Designing a nanobody against the putative HNH nuclease YajD

The target is YajD, a putative HNH nuclease from Eubacteriales, and the sequence used here may be just one domain of it. The binder is a nanobody of 118 residues. Every structure and outcome below is computed, and none comes from a binding measurement.

Target sequence: MRIELFDAIKQGDTRKFYKSKEWLAKRSQIKIRDNNECQKCKRRGRYSKATCVHHKKHLKDYPELALTDDNLESLCDPCHNEEHPEKLIKKESSKKFINEERWE

Starting nanobody: QVQLQESGGGLVQAGGSLRLSCAGSGRSISDYFVAWFRQAPGKEREFVSSIYFELDFEVYRDSVKGRFTIARDNAANAVYLQMNSLKPEDTAVYYCAAELASTGTSYWGQGTQVTVSS

Computed backbone of the complex, before any changes:
């Protein structure tokens, strides 16, 4: 991962990372790997279409794992919300992709 | 929707070359994020290379960098994987896959076998 993206994450500017072509390509790779299926629902024996790609170890705490395949999985909105209950109270304020990672 | 067909696999000696083709039909493949994956018997499917057409951005797994090249041919509606300096560990079924960014829908080809003999 480029040093400028790593530094941006550490400084709290995660929007630069989520707009990067590195992230966009990785996100698409992971969605293909996961067959566009929420992995938490799949483990529970259910089907749900994925709407985002989630960092298992959070981006701000583990920027070195930002593009690590095993740290990434596709989730649907309800499953993603379970991982980030604090964000149900506060909508992201300009971040492109935590809630806006969906493609139209 | 797009349909994907891989071709160009076969048997080759170590150090040799093959060119895989992923031909799209039904839609322009240039609207998609396109990737190659491979799977050897008894192993998990692994990412090999991808091309993001609008960003002109190519990604390679570390073990194939400098040996493999992904390229597009818009006139043929195809993506190619040029594989040089092939090694026995490159032996696998190679799959072409595509994601339509607007829907997030993924499409897979049937796969083509690559066998590299020592």

The site is a helical stretch of the target, comprising K21, E22, L24, A25, S28, Q29, K31, I32 and R33, followed by loop residues N35 and N36. The nanobody's CDR2 meets the K21 end, CDR1 covers the middle, and CDR3 reaches the I32 end, with framework residues alongside. Numbering is sequential along each chain and follows no antibody scheme.

All substitutions are in the binder. Each variant is built on and compared with the parent sequence, meaning the best design up to that point.

1. If you tried F57W+V59A, what would you anticipate for binding? Result: a large predicted decline. In CDR2, F57 lies against the target's K21, E22 and A25, while V59 only grazes A25. The variant has no reliable placement on the target. Tryptophan may be too bulky here, or alanine may remove support from the loop, but the pair cannot be separated.

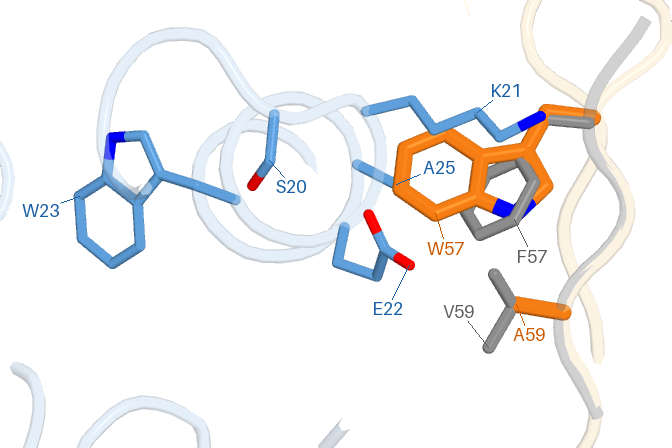
F57W+V59A laid onto the parent's pose near target S20, K21, E22, W23 and A25, with old side chains gray, new ones orange and target residues blue. Dashes in these pictures mark polar contacts in a single prediction; the text counts only contacts that most of the models share.

2. How does A97V+S106G affect complex formation? Result: it is predicted to be strongly disfavoured. Both CDR3 residues rest on the target's I32 in the parent, and the variant finds no dependable binding mode. Valine could crowd I32, while glycine removes a side chain and adds flexibility. Either might be responsible.

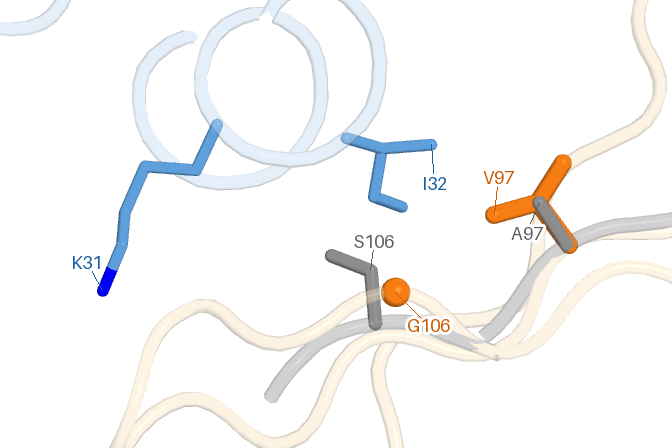
A97V+S106G overlaid on the parent's pose, with target K31 and I32.

3. Which binds more strongly, S102Y or the parent sequence? Result: the parent is predicted to be far stronger. S102 sits in CDR3 and makes no lasting contact with the target, yet with tyrosine there the complex becomes uncertain. The contacts do not explain this loss.

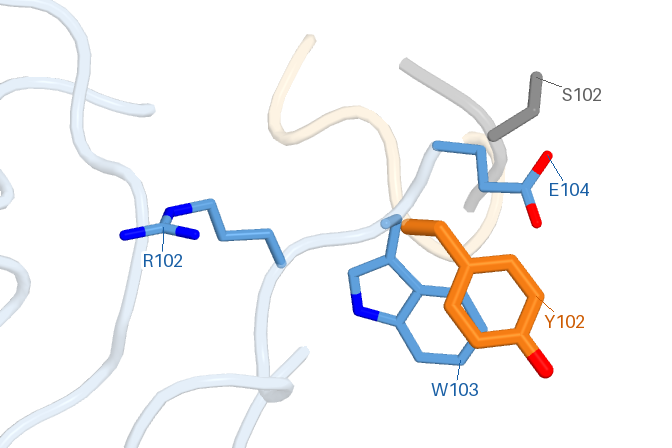
S102Y laid onto the parent's pose, with target R102, W103 and E104.

4. What does L55Y do to affinity? Result: it raises predicted affinity, and Y55 enters the parent sequence. This CDR2 position touches the target's K21 and L24 both before and after. The gain may come from a better fit to the same partners, since a flat ring offers a broad surface to leucine and to the hydrocarbon stem of lysine.

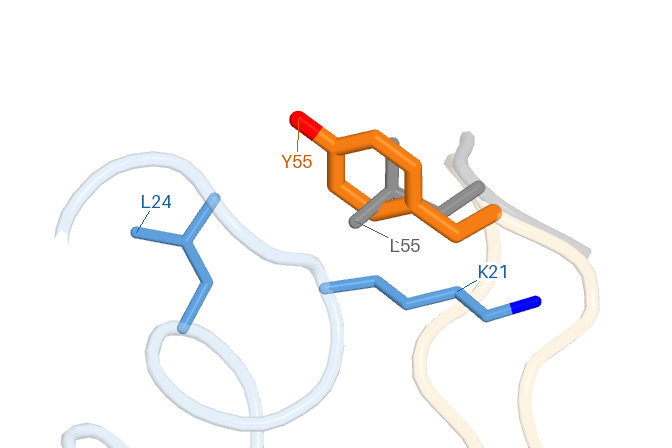
L55Y beside target K21 and L24.

5. Would F33M lose grip on the target? Result: yes, its predicted grip loosens greatly. F33, in CDR1, spans the target's A25, S28, Q29 and I32, about two turns of helix. With methionine, no convincing complex emerges. Both side chains are hydrophobic, so the shape and rigidity of the ring probably matter.

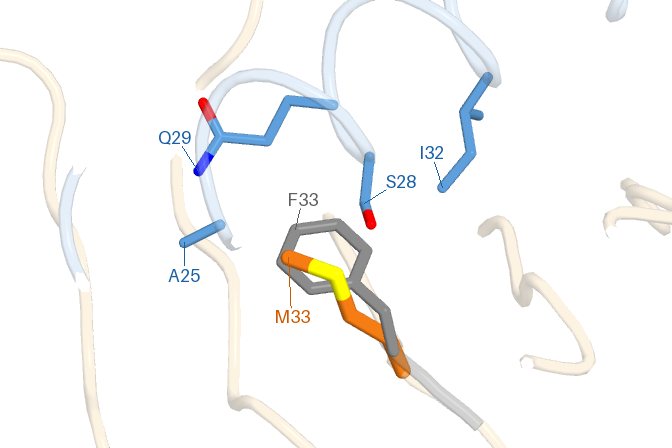
F33M with target A25, S28, Q29 and I32.

6. What would you expect from F33L+Y52D+Y55V? Result: a steep decline in predicted binding, with no trustworthy pose. Three aromatic rings go at once: F33 from the middle of the helix, CDR2's Y52 from the target's L24 and A25, and Y55 from K21 and L24. Aspartate also brings a charge to a nonpolar patch. Any of these could contribute.

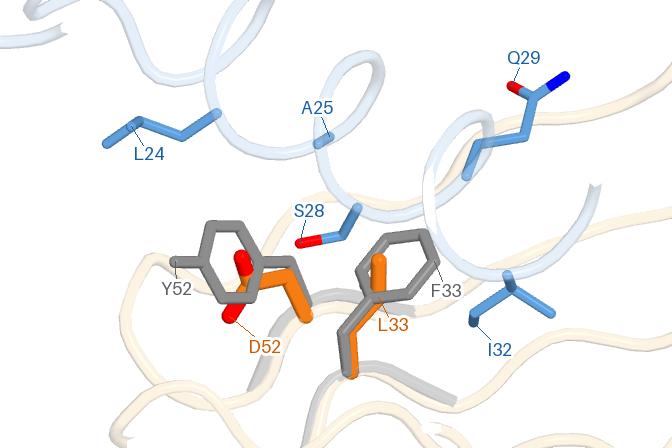
F33L and Y52D overlaid on the parent's pose, with target L24, A25, S28, Q29 and I32.

7. What happens to complex formation with Y55N? Result: it is predicted to be disfavoured. Asparagine still touches the target's K21 but no longer reaches L24. Farther away, the binder's G104 loses its backbone hydrogen bond to target N36. Taken with L55Y, this suggests that position 55 needs enough size and nonpolar surface to cover both K21 and L24.

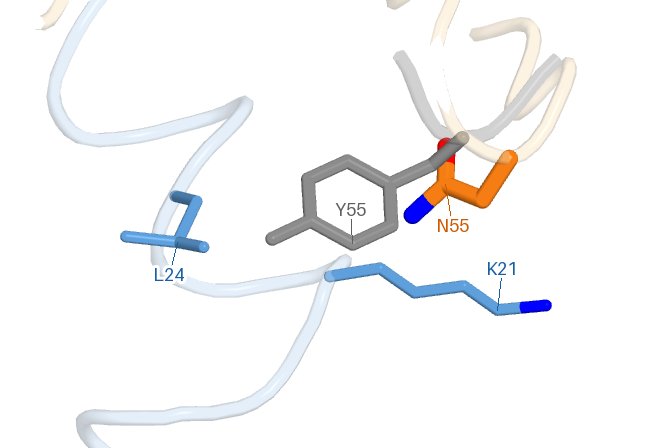
Y55N beside target K21 and L24.

8. Rank E99K against the parent sequence: which binds more strongly? Result: the parent, by a wide predicted margin. E99, in CDR3, forms a salt bridge with the target's K31, donates or accepts a hydrogen bond with S28, and lies against both of them and I32. The lysine variant cannot be placed with confidence. Repulsion between the new positive charge and K31 is a likely cause.

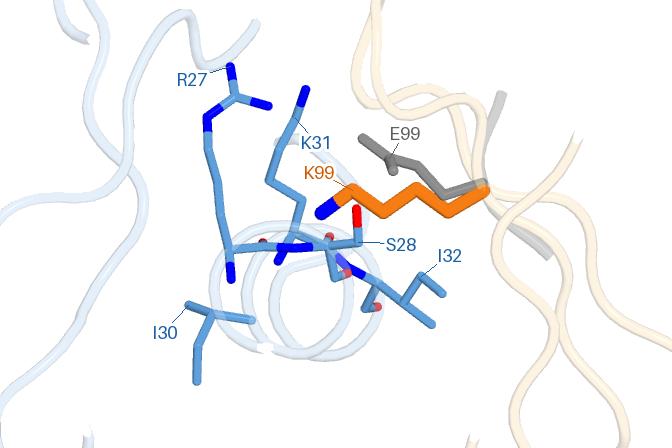
E99K laid onto the parent's pose, with target R27, S28, I30, K31 and I32.

9. How does Y52Q+F57Y change affinity? Result: predicted affinity rises, and both substitutions are carried forward. Y57 keeps phenylalanine's contacts with the target's K21, E22 and A25, and adds a hydroxyl that may suit these charged surroundings. Q52 only brushes K21, L24 and A25, where tyrosine rested on the last two, and the binder's E99 stops packing against K31. The contacts offer no clear reason for the gain, and neither substitution can take the credit alone.

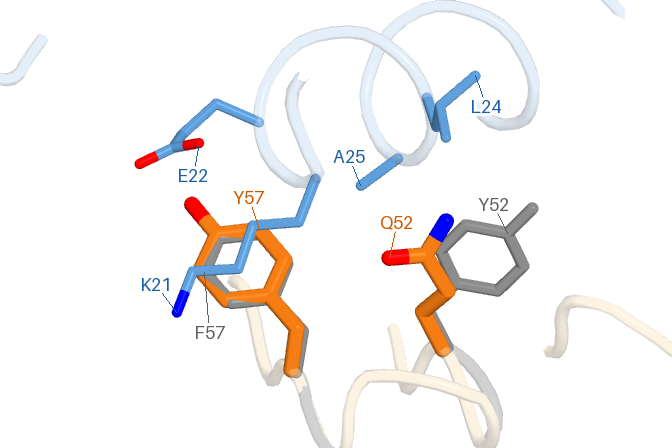
Y52Q+F57Y with target K21, E22, L24 and A25.

10. If Y57P were made, would it lose grip? Result: yes, the modelled grip is much looser, and no stable placement is found. Proline removes the ring that covers the target's K21, E22 and A25. It also restricts the backbone and lacks an amide hydrogen, so it may distort CDR2 as well.

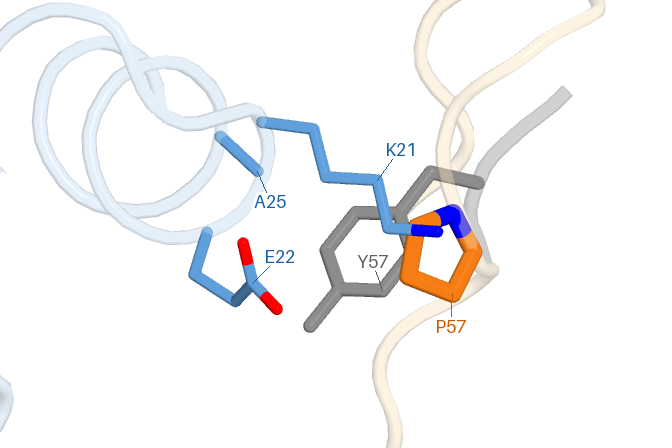
Y57P overlaid on the parent's pose, with target K21, E22 and A25.

11. If you tried S106I, what outcome would you anticipate? Result: an improvement in predicted binding, so I106 joins the parent sequence. Serine here makes only glancing contact with the target's K31 and I32. Isoleucine settles against I32, N35 and N36, and the binder's framework residue W108 regains a hydrogen bond to N35 that it had in the starting design. The larger, branched side chain probably fills space where the helix gives way to the loop.

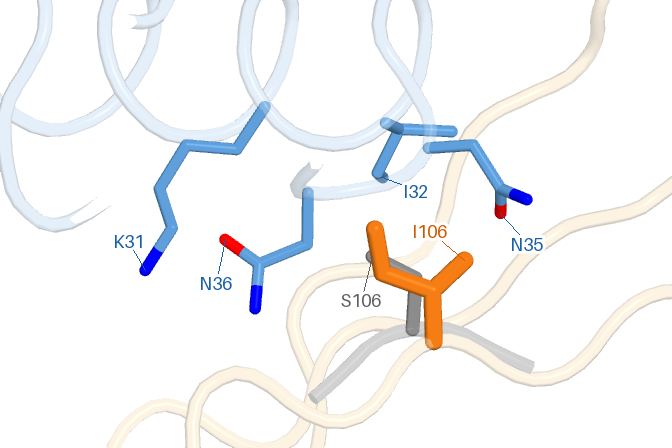
S106I with target K31, I32, N35 and N36.

12. Predict the effect of Y57W+E99D on complex formation. Result: it is predicted to be heavily disfavoured, leaving the binding mode unresolved. Aspartate keeps E99's charge but is one carbon shorter, so it may fall short of the target's S28 and K31. Tryptophan enlarges the ring facing K21, E22 and A25. Both variants containing W57 fare badly, although each carries a second substitution.

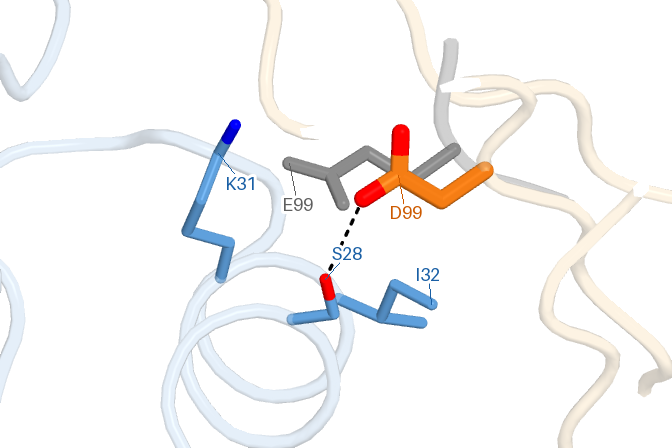
E99D with target S28, K31 and I32.

13. Which is the stronger binder, E99L or the parent sequence? Result: neither, as they look about equivalent in the prediction, and the parent keeps E99. Leucine gives up the salt bridge to the target's K31 and the hydrogen bond and packing with S28, but still lies against K31 and I32. Nonpolar contact seems to offset the loss, perhaps because exposed salt bridges often contribute little. A negative charge is apparently optional here.

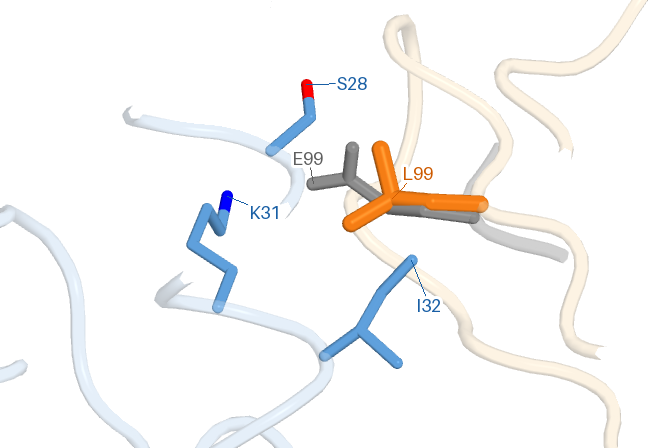
E99L with target S28, K31 and I32.

14. What does F33Y+E99W+A101Q do to affinity? Result: it sharply lowers predicted affinity, and no credible pose remains. Y33 adds a hydroxyl to the ring over the target's A25, S28, Q29 and I32, while W99 puts a much larger group beside S28, K31 and I32. A101, in CDR3, has no persistent target contact. Crowding around S28 and I32 is plausible, but no single substitution can be blamed.

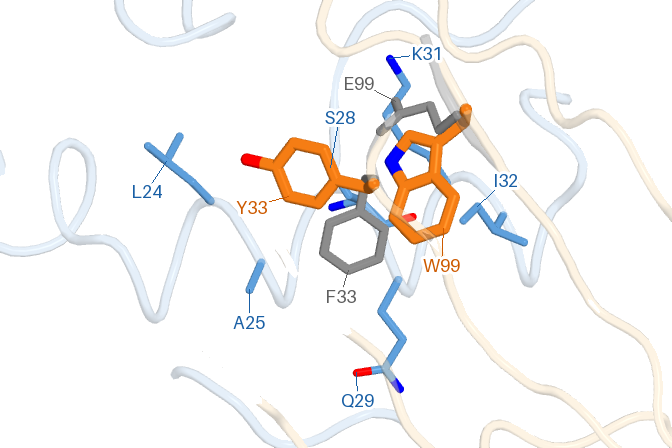
E99W and F33Y laid onto the parent's pose, with target L24, A25, S28, Q29, K31 and I32.

15. Would F33P weaken the hold on the target? Result: yes, its predicted hold loosens. Of phenylalanine's four target partners, proline keeps only S28. The binder's Y55 also loses L24, and E99 loses its hydrogen bond and packing with S28, although Q52 now rests on A25. The ring at 33 appears to support its neighbours' contacts as well as its own. Why proline costs less than methionine did is unclear from the contacts.

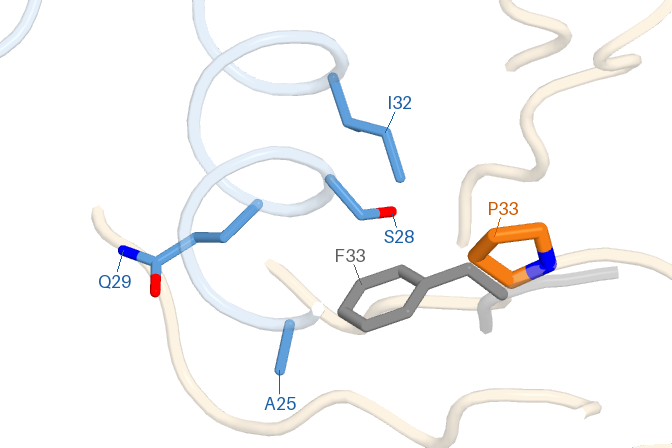
F33P with target A25, S28, Q29 and I32.

16. What would you anticipate from Q52L+E99L+T105Q? Result: an improvement in predicted binding, and all three are kept. L52 sits against the target's K21 and A25, which glutamine only skimmed. L99 trades glutamate's polar bonds for nonpolar contact with S28, K31 and I32. Position 105, in CDR3, has no steady target contact as either residue, and the binder's W108 loses its hydrogen bond to N35. Since E99L alone is about neutral, L52 is a plausible source of the gain, but Q105 or the combination could also matter.

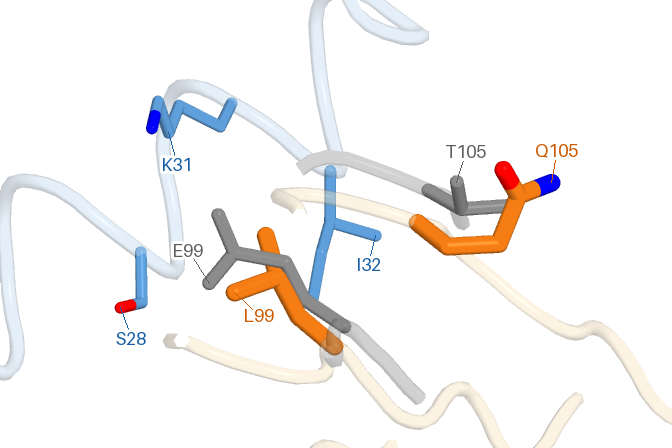
E99L and T105Q with target S28, K31 and I32.

Variant 16 is the best design overall. Relative to the start it carries Y52L+L55Y+F57Y+E99L+T105Q+S106I, and it is predicted to bind far better, with a confidently modelled interface.

Final nanobody: QVQLQESGGGLVQAGGSLRLSCAGSGRSISDYFVAWFRQAPGKEREFVSSILFEYDYEVYRDSVKGRFTIARDNAANAVYLQMNSLKPEDTAVYYCAALLASTGQIYWGQGTQVTVSS

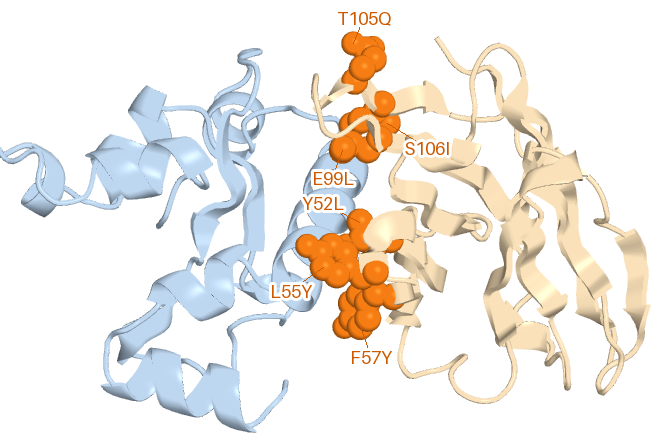
The whole final complex, with the target pale blue, the binder pale orange and the side chains that differ from the start as orange spheres.

What does this target want from a binder? The predictions favour mostly nonpolar cover along its helix, even beside charged residues. In the middle, they favour phenylalanine at binder position 33, spanning target A25, S28, Q29 and I32. At the K21 end, they favour tyrosine at 55 to bridge K21 and L24, and a ring at 57 over K21, E22 and A25. The best design has tyrosine at 57 and leucine at 52, though neither is tested alone.

At the other end, the target's I32 is the hub, surrounded by the binder's F33, F37, A97, L99, I106 and W108. The predictions favour isoleucine over serine at 106 and accept either glutamate or leucine at 99. The binder's F47 against target Q29, F37 against R33 and the G104 backbone bond to N36 complete the interface.

The predictions argue against methionine or proline at 33, asparagine at 55, proline at 57, lysine at 99 and tyrosine at 102. Tryptophan at 57 or 99, aspartate at 52 or 99, and leucine or tyrosine at 33 also deserve caution, as does A97V+S106G, but the evidence against these comes only from combined substitutions.